Target, DNA polymerase III subunit chi from Thiopseudomonas alkaliphila (possibly one domain of it): MRVEFYVLPSQDNADRLRAACRLAVKAWRANWPTIIRCADEAEAETVNQLLWTFRSDCFIPHDLITENPQSPVLIASDHSLPNNQGLLISLHPTPYAEPNHFSRIIEIVNQAPNTLQQCRQNFVHYRKLQLNPQRVEL
Binder, the starting nanobody (VHH): QVQLVESGGGLVRPGGSLRLSCAASGSSISSMDMGWYRQAPGKQRELVARINYRGRTGYADSVKGRFTISRDNAKNAVYLQMNSLKPEDTAVYYCNALYGSPRKLEYWGQGTQVTVSS

Here is the predicted structure of the unmutated complex.
Amino acid sequence: MRVEFYVLPSQDNADRLRAACRLAVKAWRANWPTIIRCADEAEAETVNQLLWTFRSDCFIPHDLITENPQSPVLIASDHSLPNNQGLLISLHPTPYAEPNHFSRIIEIVNQAPNTLQQCRQNFVHYRKLQLNPQRVEL
Amino acid sequence: QVQLVESGGGLVRPGGSLRLSCAASGSSISSMDMGWYRQAPGKQRELVARINYRGRTGYADSVKGRFTISRDNAKNAVYLQMNSLKPEDTAVYYCNALYGSPRKLEYWGQGTQVTVSS
């Protein structure tokens, strides 16, 4: 299992959402089951809509977990997540309770002060679980 | 197992309208995400419109308000109503089907030419 923190240079939350969408496209093309975990239902709706308009050159199948939990790209917030051994892309302020449901976890963070504070707390959490989290500057 | 056949293309003047049809055979499209792409000479294929299995739609910015995608699962067909056509809409239009399960299954039609010219 791999845990990574992708650190963006901006403070704009919209850039975090766009980065999550880019990773989801990449993961779908690589045949990885993918879940984007958002902070709340409002962010999940925003990400769901963004994936419709995000790229002019492709569309990927995606659904809110409440609409179709079998979709290859799921968008969730505080839901119980299936054990699919795929990719978890996290925009959520806290770690998912069952990290072993996934083969890879990417936390997307930026330079906004609250997001950086949440990142430090989440990094410590994964380290205590012996998951050896890594930081990736973008 | 899904075959997609587009029809309804042709030559039309600027400001005119066309309706494209995509007839599917082999399997029902009722559980599939359907869409239209287009490719103009020298350009990459681009998404025009999508409609998922639940009827939710999305459009490229260049066609919003002018194009409407719809589906008729009983007829196993998808449509693209194109209004207020512009020369920039000239392209080969392709129907596309994606199966919405974890398995990646994708089908393409052969395309239909749309030419917008005075």

The site considered here combines helix and loop on the target. The helices contribute Trp28, Arg29, Asn48, Gln49 and Trp52; the loops contribute Asn31, the run from Arg55 to Pro61, Asp63, Glu67, Asn68, Gln70, Ser71 and Pro72. It therefore offers aromatic and nonpolar surface (Trp28, Trp52, Phe59, Pro61) close to acidic residues (Asp57, Asp63, Glu67). Residues are numbered sequentially along each chain, so the binder's numbers do not follow a standard antibody scheme. Structures and effects on binding alike are computed, taken from a structure prediction model's assessment of the interface; none is measured. For the starting design, the model does not settle on a reliable placement against the target, so no starting contacts can be read.

It is Asp33Trp in CDR1 with Tyr53Arg in CDR2 whose consequences are reported first: predicted binding holds, at about the same level. The first mutation replaces a negative charge with a large aromatic ring, and the second replaces an aromatic ring with a positive charge. Neither the old nor the new residues have a dependable placement, so the contacts do not explain why such large changes leave the prediction level. The starting design remains the best design so far.

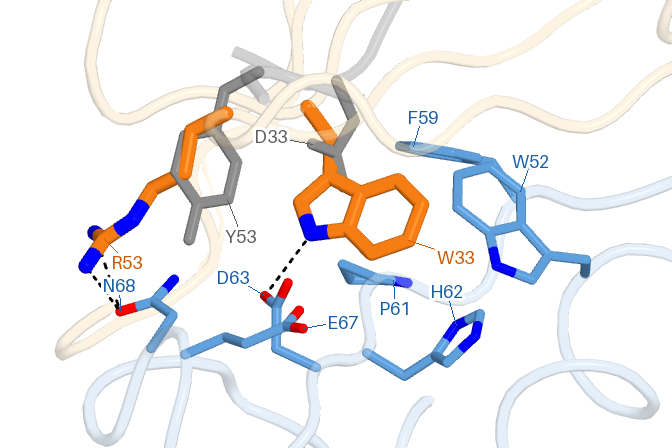
Close-up of Asp33Trp and Tyr53Arg, with the old side chains in gray, the new ones in orange and target residues including Trp52, Phe59, Asp63 and Asn68 in blue. Only one of the repeated predictions is pictured each time, with dashes for its possible hydrogen bonds; the text goes by what most predictions agree on, which may be fewer bonds.

Engineered into the starting design, the Asn52Ser and Arg56Ile mutations loosen predicted binding to the target. Both lie in CDR2. Asn52Ser shortens a polar side chain, while Arg56Ile removes a positive charge and leaves a nonpolar branch. One possible reason is the lost charge, since the site has acidic residues, but no reliable contact supports this before or after. Neither mutation is kept.

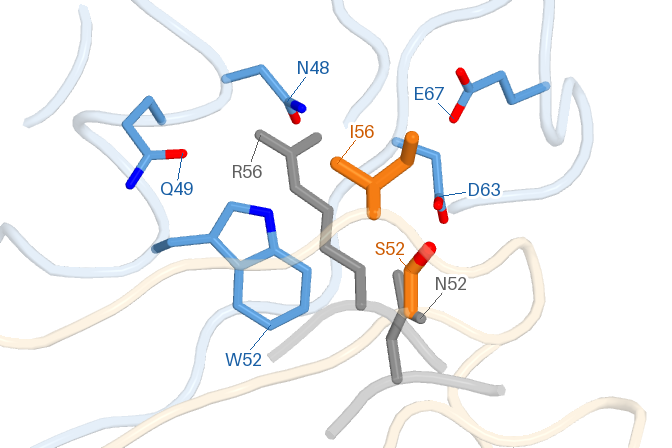
Close-up of Arg56Ile and Asn52Ser, with target residues Asn48, Gln49, Trp52, Asp63 and Glu67.

The entry for Arg56Tyr with Gly58Leu, again in CDR2, lists the predicted effect on binding as unfavorable. Tyrosine gives position 56 an aromatic ring in place of a charge, and leucine puts a bulky nonpolar side chain where glycine has none. The variant still lacks a trustworthy placement, so the contacts cannot say which mutation matters. The starting sequence is retained.

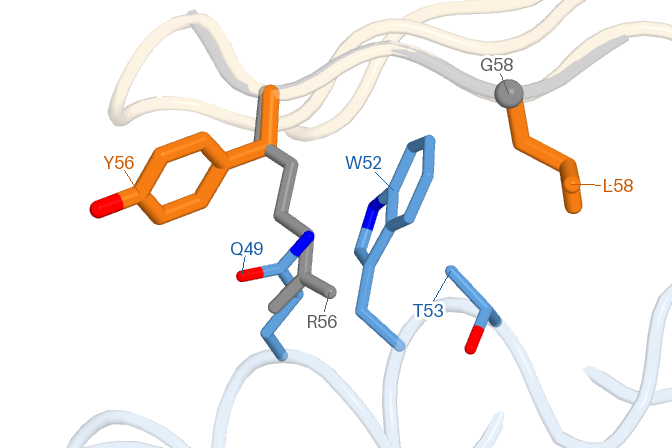
Close-up of Arg56Tyr and Gly58Leu, with the old binder laid onto the new pose and target residues Gln49, Trp52 and Thr53.

It is Arg50Ser in CDR2 and Gly100Asp in CDR3 whose consequences come next: predicted binding worsens. Together they take away one positive charge and add one negative charge. That shift is a plausible liability near an acidic patch, though this is an inference from charge alone, because neither position has a contact that can be relied on. Arg50 and Gly100 stay.

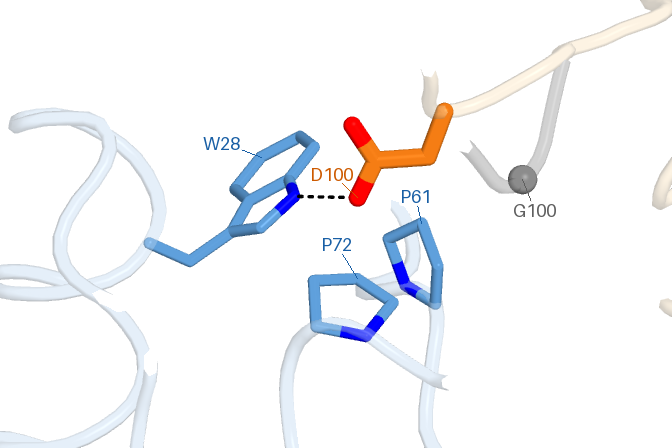
Close-up of Gly100Asp, with the old binder laid onto the new pose and target residues Trp28, Pro61 and Pro72.

Engineered into the starting design, Arg54Tyr in CDR2 and Leu98Gln in CDR3 loosen predicted binding. The first gives up a positive charge for an aromatic ring; the second turns a nonpolar side chain polar. Either loss could matter at a site that is partly acidic and partly nonpolar, but the pair is not separated and no firm contacts are available. The best design so far is unchanged.

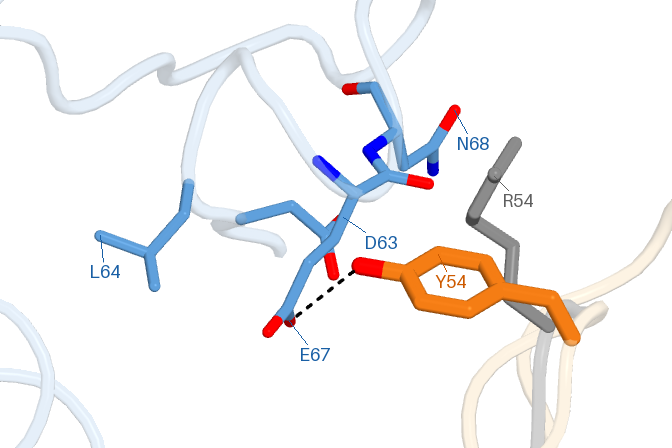
Close-up of Arg54Tyr, with the old binder laid onto the new pose and target residues Asp63, Leu64, Glu67 and Asn68.

The entry for Ser101Asn with Pro102Leu, neighbors in CDR3, lists the predicted effect on binding as null: the variant comes out about level. Asparagine keeps position 101 polar and uncharged, and leucine keeps position 102 nonpolar. That conservation may be why little changes, though the contacts remain undefined. The mutations are not carried forward.

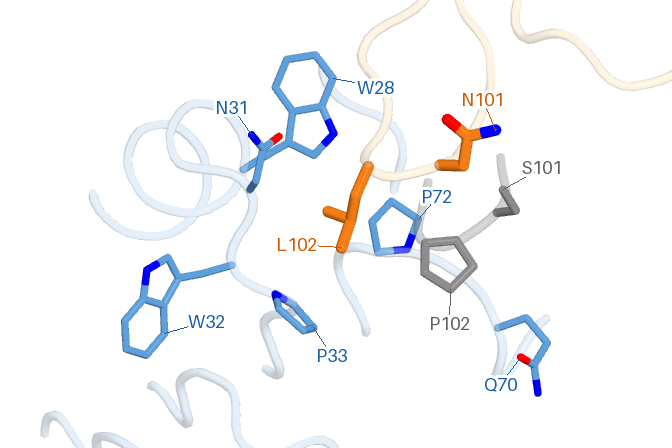
Close-up of Ser101Asn and Pro102Leu, with target residues including Trp28, Asn31, Gln70 and Pro72.

It is Arg50Lys in CDR2 with Lys104Arg in CDR3 whose consequences are reported here: predicted binding improves. The model now places the binder with confidence, and contacts can be read. The side chain of Lys50 hydrogen-bonds to the backbone of target Trp52 and lies against Trp52 and Phe59. Arg104 rests against target Trp28 and Arg29, while its own backbone hydrogen-bonds to Asn31. Both mutations keep a positive charge, so the gain probably reflects the size and shape of the side chains rather than net charge. Their shares cannot be separated. Both are carried forward, making this the best design so far.

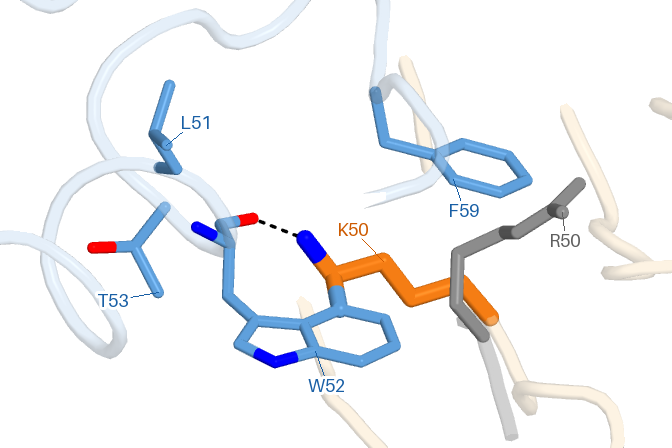
Close-up of Arg50Lys, with target residues Leu51, Trp52, Thr53 and Phe59.

Engineered into the best design so far, the Lys50Trp and Asn52Leu mutations greatly loosen predicted binding. Before them, Lys50 makes the contacts just described and Asn52 sits against target Trp52. Afterward the reliable placement is gone, and those contacts with it. Tryptophan is aromatic but has no positive charge, and it is much bulkier than lysine; a likely reason is that it cannot replace lysine's combination of polar and nonpolar contact. Asn52Leu may contribute as well. Lys50 and Asn52 are retained.

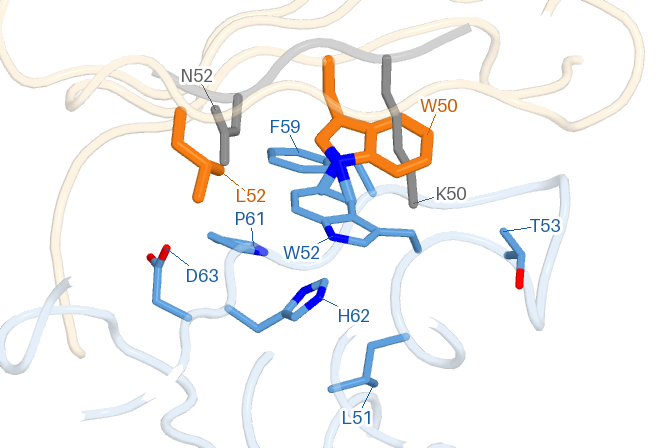
Close-up of Lys50Trp and Asn52Leu, with target residues including Trp52, Phe59, Pro61 and Asp63.

The entry for Tyr53Val with Leu98Phe lists the predicted effect on binding as strongly unfavorable. In the best design so far, Tyr53 of CDR2 hydrogen-bonds to target Asn68, and Leu98 of CDR3 lies against Phe59 and Pro61. The variant has no dependable placement. Valine's side chain cannot hydrogen-bond, which offers one likely reason; the larger ring at position 98 may be another. Neither mutation is adopted.

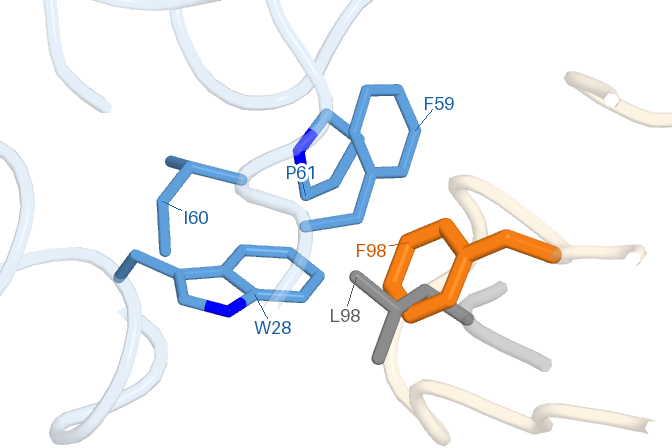
Close-up of Leu98Phe, with target residues Trp28, Phe59, Ile60 and Pro61.

It is Tyr53Asp and Leu98Met whose consequences are reported here: predicted binding worsens by a large margin. The same two contacts are at stake, Tyr53 with target Asn68 and Leu98 with Phe59 and Pro61, and again no reliable placement survives. Aspartate can hydrogen-bond, but it brings a negative charge near target Asp63, a probable source of repulsion. Methionine stays nonpolar, yet its part in the loss is not isolated. Tyr53 and Leu98 remain.

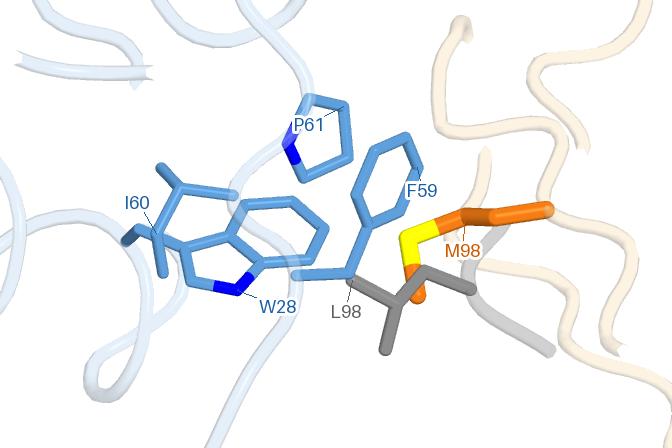
Close-up of Leu98Met, with target residues Trp28, Phe59, Ile60 and Pro61.

Engineered into the best design so far, Gly35Phe in CDR1 and Tyr53Phe in CDR2 greatly loosen predicted binding. Gly35 has only marginal contact with target Phe59, whereas Tyr53 holds its hydrogen bond to Asn68. Phenylalanine keeps the ring at position 53 but lacks the hydroxyl, so that hydrogen bond cannot be remade by the side chain. The bulk added at position 35 is an equally open explanation. The placement is lost, and both mutations are dropped.

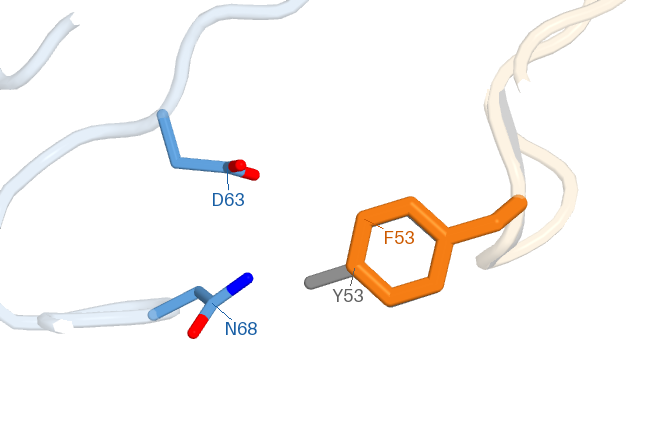
Close-up of Tyr53Phe, with the variant laid onto the earlier design's pose and target residues Asp63 and Asn68.

The entry for Tyr53Phe with Arg54Asp, adjacent in CDR2, lists the predicted effect on binding as strongly unfavorable. Arg54 forms a salt bridge with target Asp63 and lies along Glu67. Aspartate reverses the charge, so attraction to these acidic residues likely becomes repulsion. Tyr53Phe also removes the hydroxyl beside it, and the two effects are not separated. With no confident placement left, Tyr53 and Arg54 are kept.

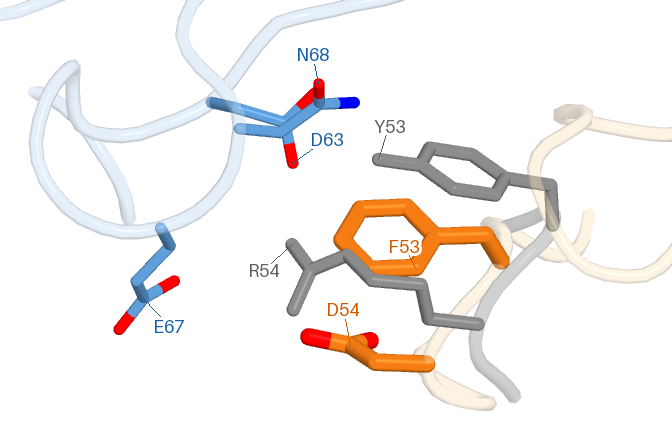
Close-up of Arg54Asp and Tyr53Phe, with target residues Asp63, Glu67 and Asn68.

It is Leu98Ile with Gly100Val, both in CDR3, whose consequences are reported here: predicted binding improves by a large margin. Leu98 already meets target Phe59 and Pro61; Ile98 keeps both and adds Trp28. Gly100 only grazes Trp28, Pro61 and Pro72, while Val100 settles against Pro61 and Ser71. The likely reason is fuller nonpolar contact, with valine supplying a side chain that glycine lacks, although the share of each mutation is unknown. Both are carried forward into the new best design so far.

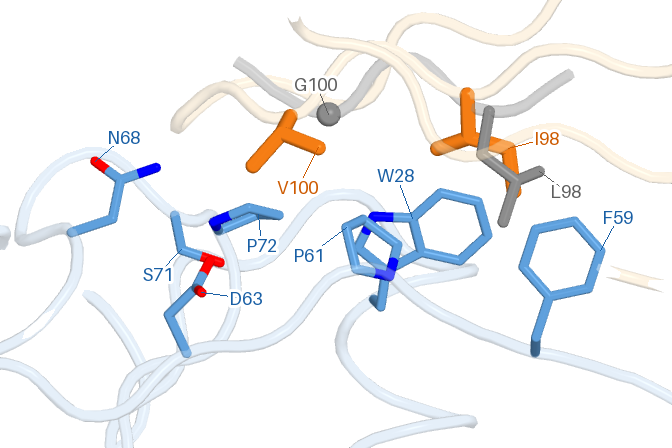
Close-up of Leu98Ile and Gly100Val, with target residues including Trp28, Phe59, Pro61 and Ser71.

Engineered into the best design so far, the Arg56Phe and Ile98Tyr mutations greatly loosen predicted binding. Arg56 of CDR2 rests against target Trp52, and Ile98 touches Trp28, Phe59 and Pro61. Neither set of contacts can be read in the variant, whose placement is unreliable. Tyrosine is larger and more polar than isoleucine, which may suit this nonpolar spot poorly; the effect of Arg56Phe cannot be told apart. Arg56 and Ile98 stay.

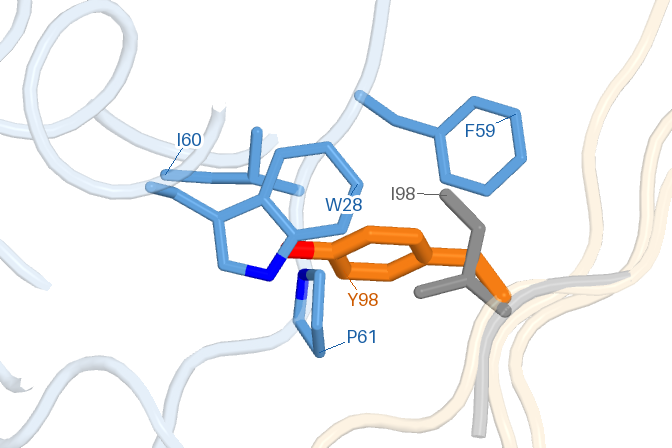
Close-up of Ile98Tyr, with the variant laid onto the earlier design's pose and target residues Trp28, Phe59, Ile60 and Pro61.

The entry for Val100Leu with Ser101Trp lists the predicted effect on binding as strongly unfavorable. Val100 lies against target Pro61 and Ser71, and Ser101 has slight contact with Gln70, Ser71 and Pro72. Leucine is only a little larger than valine, but tryptophan is far larger than serine, so crowding in CDR3 is a reasonable inference. The variant has no trustworthy placement to confirm it, and neither mutation is kept.

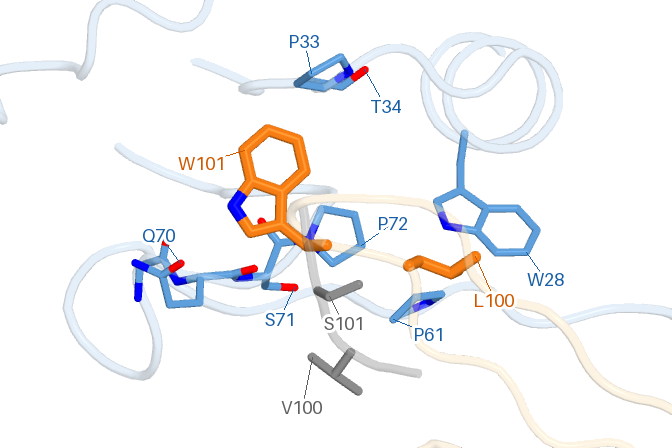
Close-up of Val100Leu and Ser101Trp, with the variant laid onto the earlier design's pose and target residues including Pro61, Gln70, Ser71 and Pro72.

It is Arg56Trp in CDR2 with Ser101Thr in CDR3 whose consequences are reported here: predicted binding improves. Arg56 contacts target Trp52 alone; Trp56 keeps that contact and extends to Asn48 and Gln49. Thr101 has the same slight contacts as Ser101. Elsewhere, the side chain of Lys50 gains hydrogen bonds to the backbone of Arg55 and Cys58, and Arg54 gains a salt bridge with Glu67. The broad aromatic surface of tryptophan probably helps at position 56, but the pair is not split. Both mutations are carried forward into the best design so far.

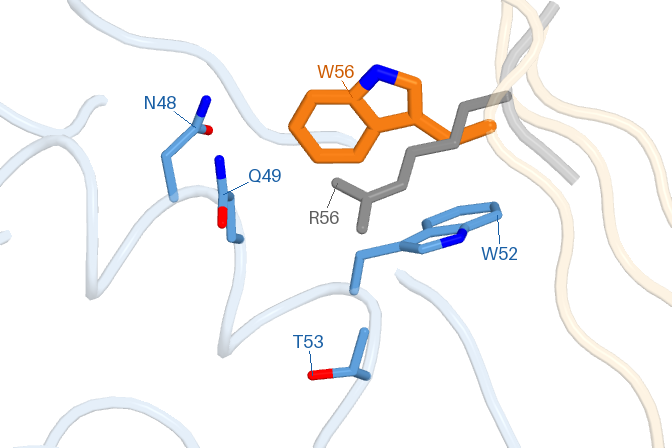
Close-up of Arg56Trp, with target residues Asn48, Gln49, Trp52 and Thr53.

Engineered into the best design so far, Lys50Gly and Thr57Ile, both in CDR2, greatly loosen predicted binding. Lys50 hydrogen-bonds through its side chain to the backbone of target Trp52, Arg55 and Cys58, and lies against Trp52 and Phe59; Gly50 keeps only a faint contact with Phe59. The backbone of Thr57 hydrogen-bonds to Trp52, and Ile57 has no steady contact. Framework Tyr37 also loses its contact with Phe59. Glycine has no side chain to do lysine's work, a likely reason for much of the loss, though Thr57Ile may share in it. Neither mutation is adopted.

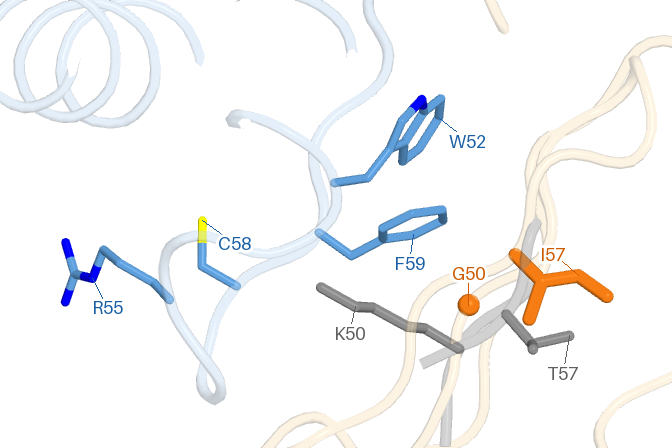
Close-up of Lys50Gly and Thr57Ile, with target residues Trp52, Arg55, Cys58 and Phe59.

The overall best is therefore the design carrying Arg50Lys, Arg56Trp, Leu98Ile, Gly100Val, Ser101Thr and Lys104Arg. Its predicted binding is far better than that of the starting design, and its modelled interface is confident.
Final design: QVQLVESGGGLVRPGGSLRLSCAASGSSISSMDMGWYRQAPGKQRELVAKINYRGWTGYADSVKGRFTISRDNAKNAVYLQMNSLKPEDTAVYYCNAIYVTPRRLEYWGQGTQVTVSS

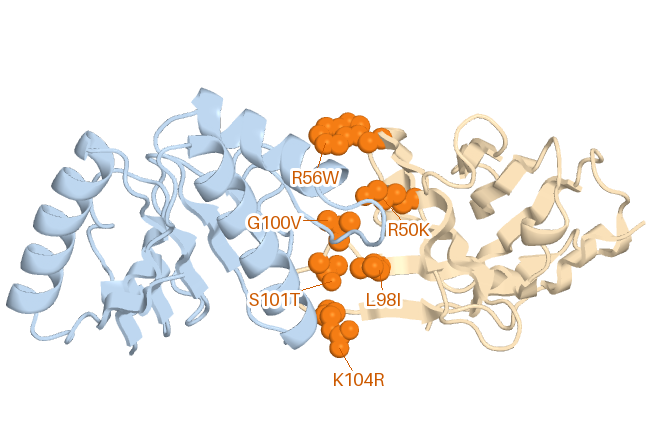
The whole final complex, with the target in pale blue, the binder in pale orange and the side chains that differ from the start as orange spheres.

What this target wants, as far as the predictions show, is a binder that joins CDR2 polarity and charge to a compact nonpolar CDR3. At position 50 they favor lysine, which reaches the backbone of target Trp52, Arg55 and Cys58; serine, tryptophan and glycine all accompany losses. At position 53 they favor tyrosine, which in the final design hydrogen-bonds to Asp63 and Asn68. Valine, aspartate and phenylalanine fare badly there once a confident placement exists, always alongside another mutation. At position 54, arginine suits acidic Asp63 and Glu67, and aspartate looks best avoided.

Position 56 favors tryptophan over the original arginine, but not simply any aromatic, since variants with tyrosine or phenylalanine do worse. At position 98 a mid-sized, branched nonpolar side chain, isoleucine, suits Trp28, Phe59 and Pro61; glutamine, phenylalanine, methionine and tyrosine all appear in weaker variants. Position 100 favors valine against Pro61 and Ser71, while aspartate and leucine accompany losses. Position 101 is best kept small, with tryptophan a risk, and Arg104 supports the edge near Trp28 and Asn31. Because every variant pairs two mutations, these preferences are guides to what the predictions favor, not isolated effects.